Interviewer: The target is an Smr domain-containing protein from unclassified Luteitalea, possibly just one domain of it.

Target sequence: MAFAVGEQVLVVSLNRRGAIVEARGQAWRVLVGGLTITCRSDDLRAIAPASKARRGRVSSAAPPPASSDAPRSTSSDARSSIDLHGLTTIDAREALLRHLDVALRSGDTLVEVVHGIGTGRVRAAVMAAVKGLPSVRSVRPHPTNKGVLLIDL

Starting minibinder sequence: PSRAYVLDSVYDLLEMYVSLIRARGGDDKVLRSRFLREASRLLRRNGMEERMERIRSIFREALNQ

Predicted complex (target, then binder):
């Protein structure tokens, strides 16, 4: 089975999505999360590029809510937030790790993570993703919002 | 927990340990042993021991790059 570089695939043995990076003889190098791993063709399944992907969301009207009105709180340290509620555990982990990398490079010391209250799968994915990271000093629940975790960097 | 959730958790753990080991120069036998022990425990507790060989292979490959 042949794949194209950049093609989204499911790594069946891991039940995770990845992107083809290169062909390597009879195997493929696949980016899965933050790692490039070697997968045989029979461990990969093409993901339909999809009906829902990028419907060419015309940048209609949605005001960019974010960034420009983060008030500088009384904390002297930089802080940021990311909203992961409603995401799959795979998407939530990827978004969180990407956000944490940016936060560290920006000198942030606090990251608020909105995970929602649902089944707890996103919260668990966040806890697992940050466990053991040397740059994470602590993870604690928000004092008043059960759907938010605070990550001290 | 579902088998998909367990696999997600084990892969998350794998990524964390690879990152930690690389940050420490790529040769930390204590961290390598700790990951393998934790991954094995998670898989066994959930009846998924057969996946340990794949997980170990990925981990070794990632650290030998």

All structures and binding outcomes here are computed predictions, not measurements.

The first mutant gives the binder leucine in place of Lys29, tyrosine in place of Arg60 and alanine in place of Asn64. What happens?

Designer: It is expected to enhance affinity, and becomes the working design. None of the old residues held a lasting contact. Now the binder shifts, its Leu29 nestling against target Leu97, Asp101 and Leu133, and its Tyr60 against target Arg105, while Ala64 stays free. Binder Arg32 also gains a salt bridge to target Asp101, and binder Ser33 hydrogen-bonds to target Ser135. Engaging the second helix probably helps, though no single substitution can take the credit.

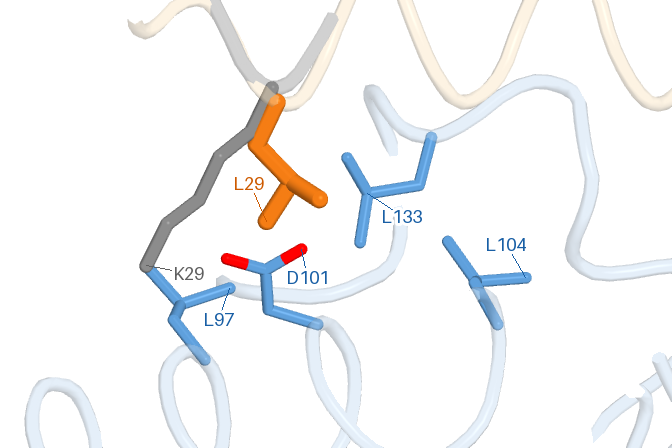
Leucine in place of binder Lys29 near target Leu97, Asp101 and Leu133, with the old side chain gray, the new one orange and target residues blue. Throughout, dashed lines are the polar contacts of just the one model drawn; only those that persist from model to model count as bonds in the text.

Interviewer: What about glutamate in place of Asp8, threonine in place of Tyr11 and tyrosine in place of Arg22, all in the first helix?

Designer: That mutant is far less likely to bind, by the model. Binder Tyr11 lay against target Leu14, Arg16 and Val32, hydrogen-bonding to the Val32 backbone. The shorter threonine bonds to the target's Leu14 backbone instead and loses Val32. Glu8 trades a salt bridge with target Arg16 for a backbone hydrogen bond, and Tyr22 finds no partner. The binder moves, and its Leu29 leaves target Leu97 and Asp101.

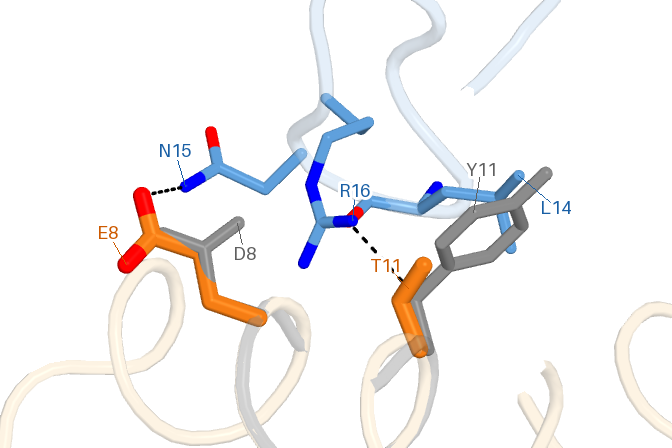
Threonine in place of binder Tyr11 and glutamate in place of Asp8, with target Leu14, Asn15 and Arg16.

Interviewer: And isoleucine in place of Leu7, serine in place of Tyr11 and glutamine in place of Arg32?

Designer: Predicted affinity falls. Ile7 keeps target Leu14 and adds Asn15, but Ser11 misses target Val32, and neutral Gln32 gives up the salt bridge to target Asp101. The binder repositions, and either loss could contribute.

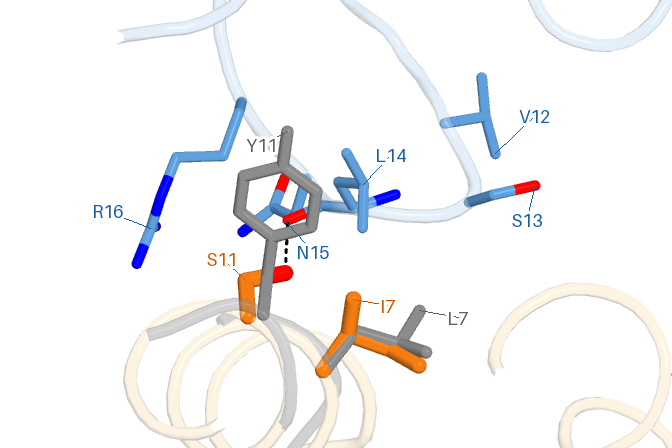
Serine in place of binder Tyr11 and isoleucine in place of Leu7, with target Leu14, Asn15 and Arg16.

Interviewer: In the third helix, what does isoleucine in place of Glu61 do?

Designer: It is expected to reduce affinity sharply. Binder Glu61 forms a salt bridge with target Arg29, rests against Ile37 and Thr38, and hydrogen-bonds to both the backbone and side chain of Thr38. Isoleucine keeps none of this, suggesting that the site needs the carboxylate.

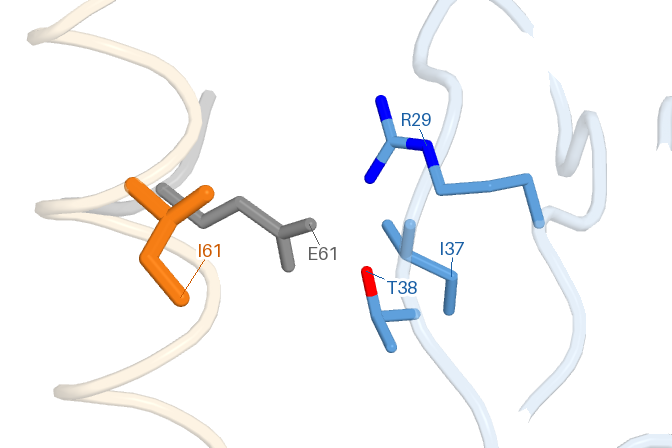
Isoleucine in place of binder Glu61, with target Arg29, Ile37 and Thr38.

Interviewer: Suppose the binder has phenylalanine in place of Tyr11, glutamate in place of Arg32 and valine in place of Arg37.

Designer: By the model, binding becomes much less likely. Phe11 retains the tyrosine's packing and adds target Leu35, but lacks the hydroxyl to bond with the target's Val32 backbone. Glu32 loses target Asp101, which may now repel it, and Val37 loses target Pro134. As the binder shifts, its Leu29 comes away too.

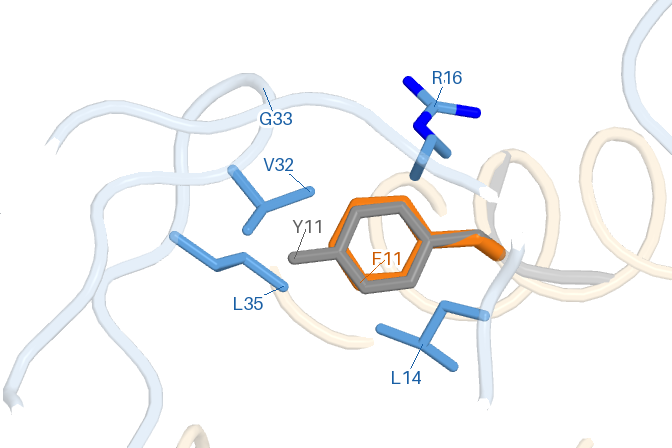
Phenylalanine in place of binder Tyr11, with target Leu14, Arg16, Val32 and Leu35.

Interviewer: How does proline in place of Leu29 fare?

Designer: This substitution is expected to reduce affinity. The packing against target Leu97, Asp101 and Leu133 disappears, the binder moves, and its Arg32 and Ser33 lose their polar contacts. Leucine seems to anchor the second helix, which proline may also distort.

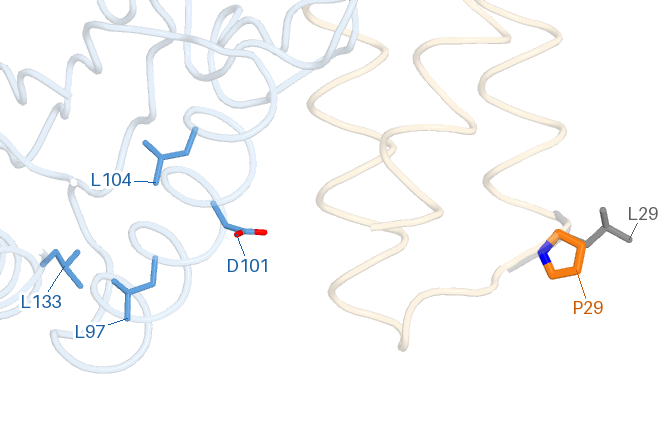
Proline in place of binder Leu29, with target Leu97, Asp101 and Leu133.

Interviewer: And glutamine in place of the binder's own Leu14?

Designer: The mutant is far less likely to bind, by the model, with no reliable placement on the target. That leucine only grazes target Leu35, so contacts explain little. It may support the binder's hydrophobic core, where a polar amide would fit poorly.

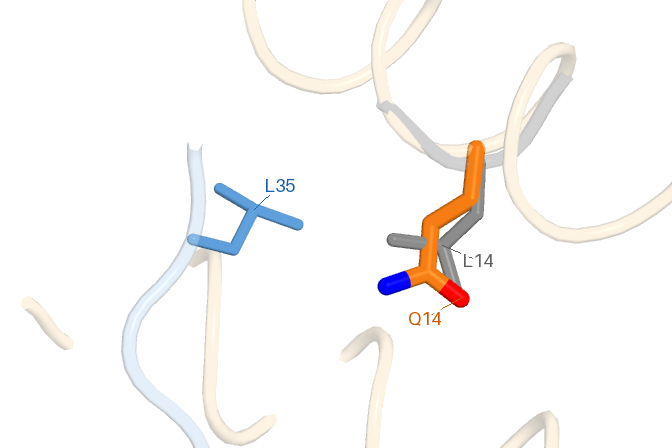
Glutamine in place of binder Leu14, with target Leu35.

Interviewer: What about lysine in place of Arg44, in the second helix?

Designer: Predicted affinity is essentially unchanged, so the working design keeps arginine. Binder Arg44 sits near the similarly positive target Arg137, while lysine has no lasting contact. That closeness apparently costs little.

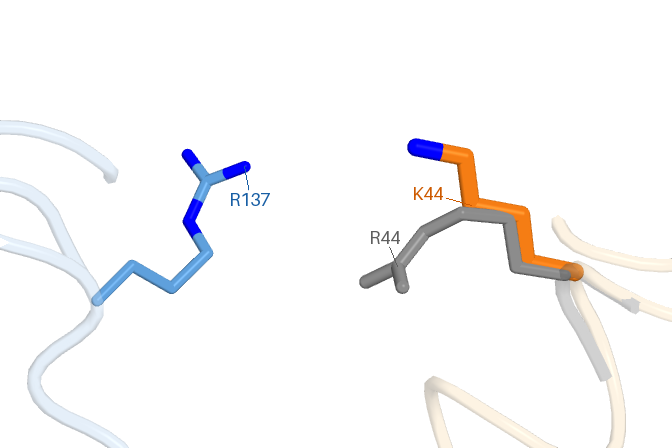
Lysine in place of binder Arg44, with target Arg137.

Interviewer: Take valine in place of Leu7, isoleucine in place of Arg22 and glutamine in place of Glu53.

Designer: Together they are expected to reduce affinity greatly, and no dependable complex emerges. In the working design, Leu7 touches target Leu14, Arg22 brushes target Leu35, and Glu53 pairs with target Arg72. Removing that charge pairing could matter, as could placing beta-branched residues in a helix, but the effects can't be separated.

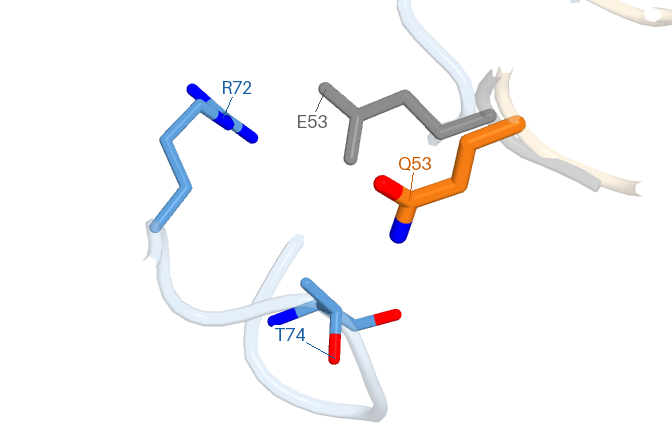
Glutamine in place of binder Glu53, with target Arg72 and Thr74.

Interviewer: What follows from glutamate in place of Val30?

Designer: Binding is less likely, by the model. Binder Val30 lightly touches target Gly132, Leu133 and Pro134. Glutamate makes no lasting contact, and the neighbouring Leu29 loses its packing as the binder shifts. A charge probably suits this largely nonpolar loop poorly.

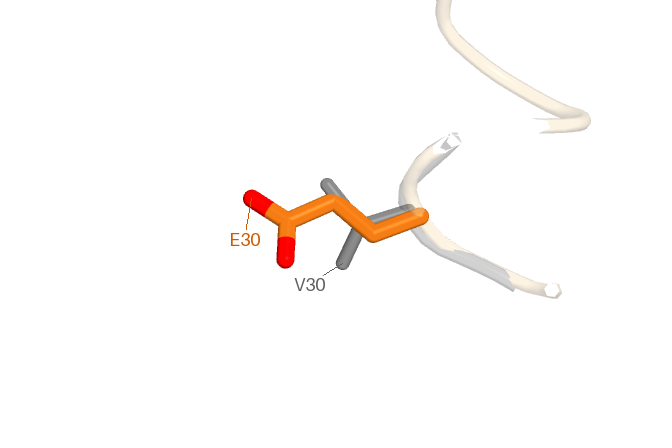
Glutamate in place of binder Val30, with no target residue near enough to be drawn.

Interviewer: And threonine in place of Leu7?

Designer: Affinity is expected to stay about level, and leucine remains. Threonine still lies against target Leu14, so a smaller, beta-branched side chain seems acceptable here. That makes position 7 a less likely culprit in the earlier combinations.

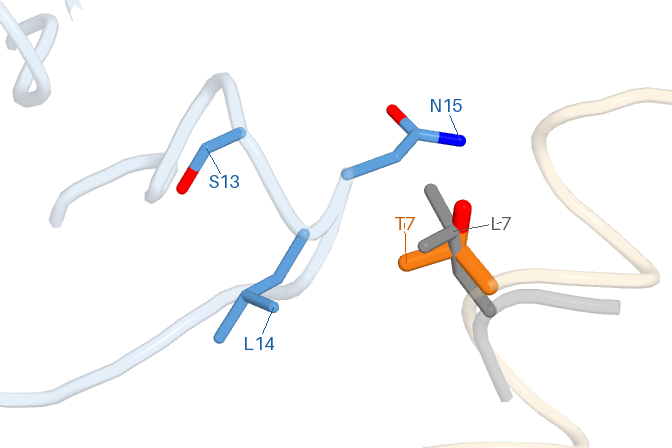
Threonine in place of binder Leu7, with target Ser13, Leu14 and Asn15.

Interviewer: Next door, what about serine in place of Asp8?

Designer: The model sees little difference in binding, so aspartate stays. Hydrogen bonds to target Arg16 replace the salt bridge and may compensate for it. A negative charge appears optional at this position.

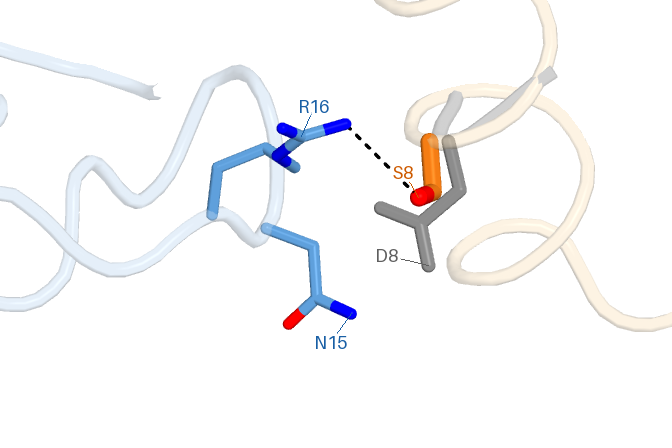
Serine in place of binder Asp8, with target Asn15 and Arg16.

Interviewer: What does proline in place of Glu61 do?

Designer: A large drop in affinity is expected, with no trustworthy bound arrangement. Like isoleucine, proline cannot supply glutamate's bonds to target Arg29 and Thr38, and it may disrupt the third helix as well.

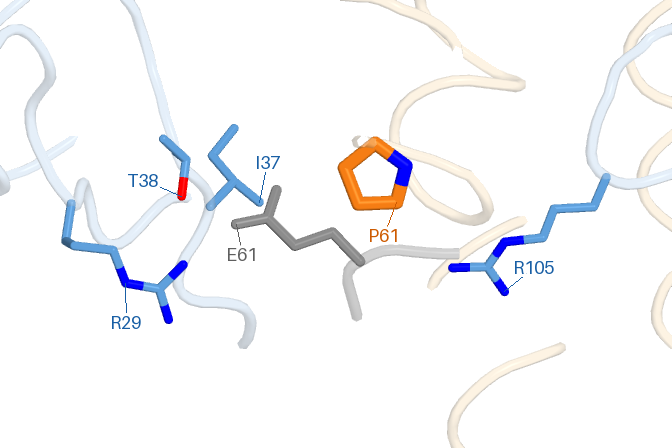
Proline in place of binder Glu61, with target Arg29, Ile37 and Thr38.

Interviewer: And lysine in place of Arg32?

Designer: This mutant is more likely to bind, by the model, and becomes the working design. Both side chains form a salt bridge with target Asp101, so the contacts don't explain the gain. It does fit a preference for positive charge here, since glutamine and glutamate both lost that pairing.

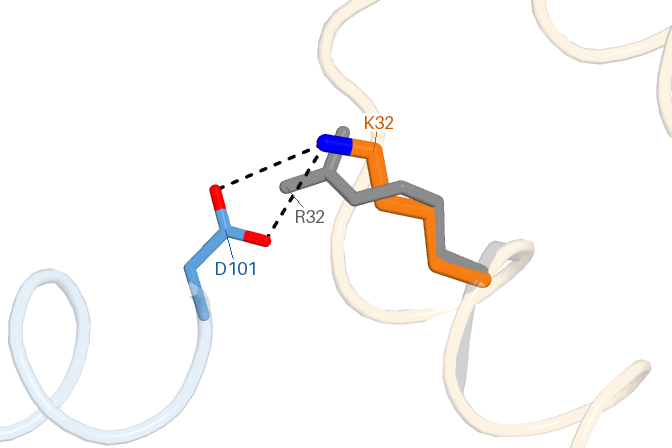
Lysine in place of binder Arg32, with target Asp101.

Interviewer: Consider glycine in place of Asp12, glutamate in place of Arg51 and arginine in place of Glu61.

Designer: The combination is expected to reduce affinity substantially. Gly12 forfeits a salt bridge to target Arg16, and Glu51 a hydrogen bond to the target's Ser13 backbone. Arg61 loses all of glutamate's contacts, bringing positive charge where target Arg29 had a negative partner. Binder Arg54 also lets go of the target's Thr38 backbone. Position 61 could account for much of this, given its single substitutions.

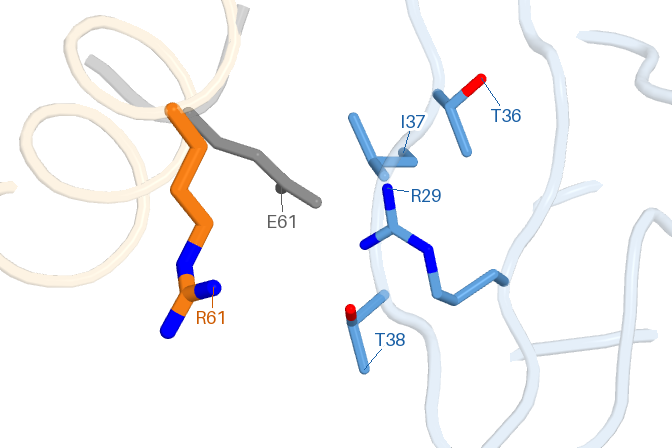
Arginine in place of binder Glu61, with target Arg29, Ile37 and Thr38.

Interviewer: What about histidine in place of Ala4, isoleucine in place of Arg22 and leucine in place of Arg44?

Designer: The model makes binding far less likely and cannot place the binder with confidence. Ala4 sat against target Asn15, where histidine might be crowded. Arg22 only skimmed target Leu35, and Arg44 lay near target Arg137. These modest contacts leave the cause unclear. Every mutant replacing Arg22 fares poorly, but that substitution never appears alone.

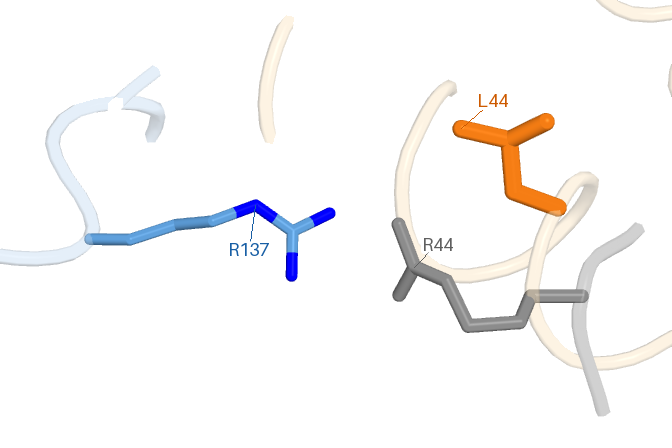
Leucine in place of binder Arg44, with target Arg137.

Interviewer: And alanine in place of Arg34?

Designer: No real change in affinity is expected, so arginine is retained. Alanine settles against target Pro134, which arginine hardly reached. Binder Arg37 gains a hydrogen bond to that proline's backbone and moves away from target Arg137, yet these adjustments bring no clear predicted benefit.

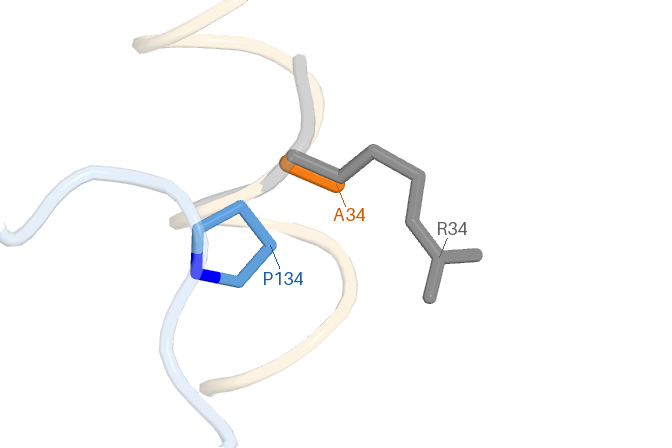
Alanine in place of binder Arg34, with target Pro134.

Interviewer: Which design comes out best overall?

Designer: The one carrying leucine in place of Lys29, lysine in place of Arg32, tyrosine in place of Arg60 and alanine in place of Asn64. It is far more likely to bind than the starting design, by the model, and its interface is predicted with confidence.

Its sequence is: PSRAYVLDSVYDLLEMYVSLIRARGGDDLVLKSRFLREASRLLRRNGMEERMERIRSIFYEALAQ

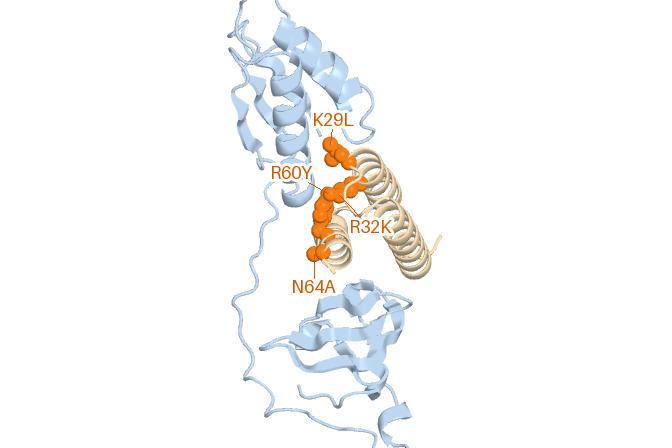
The whole final complex, with the target pale blue, the binder pale orange and side chains that differ from the start as orange spheres.

Interviewer: So what does this target want from a binder?

Designer: The predictions favor contact from all three helices. In the third, they most clearly favor glutamate at 61, facing target Arg29 and Thr38. Around it, binder Arg51 and Arg54 hydrogen-bond to target Ser13, Ile58 covers target Leu14 and Ile37, and Tyr60 lies on target Arg105, though none of these is tested alone.

In the second helix, they favor hydrophobic leucine at 29 against target Leu97 and Leu133, and a positive charge at 32, preferably lysine, for target Asp101.

In the first, tyrosine at 11 appears to offer both packing and a hydrogen bond to the target's Val32 backbone, although that evidence comes from combined substitutions. Binder Asp8 and Asp12 pair with target Arg16.

The binder tolerates threonine at 7, serine at 8, alanine at 34 and lysine at 44. The predictions argue against removing the carboxylate at 61, putting proline at 29 or 61, adding a negative charge at 30, or making the binder's Leu14 polar.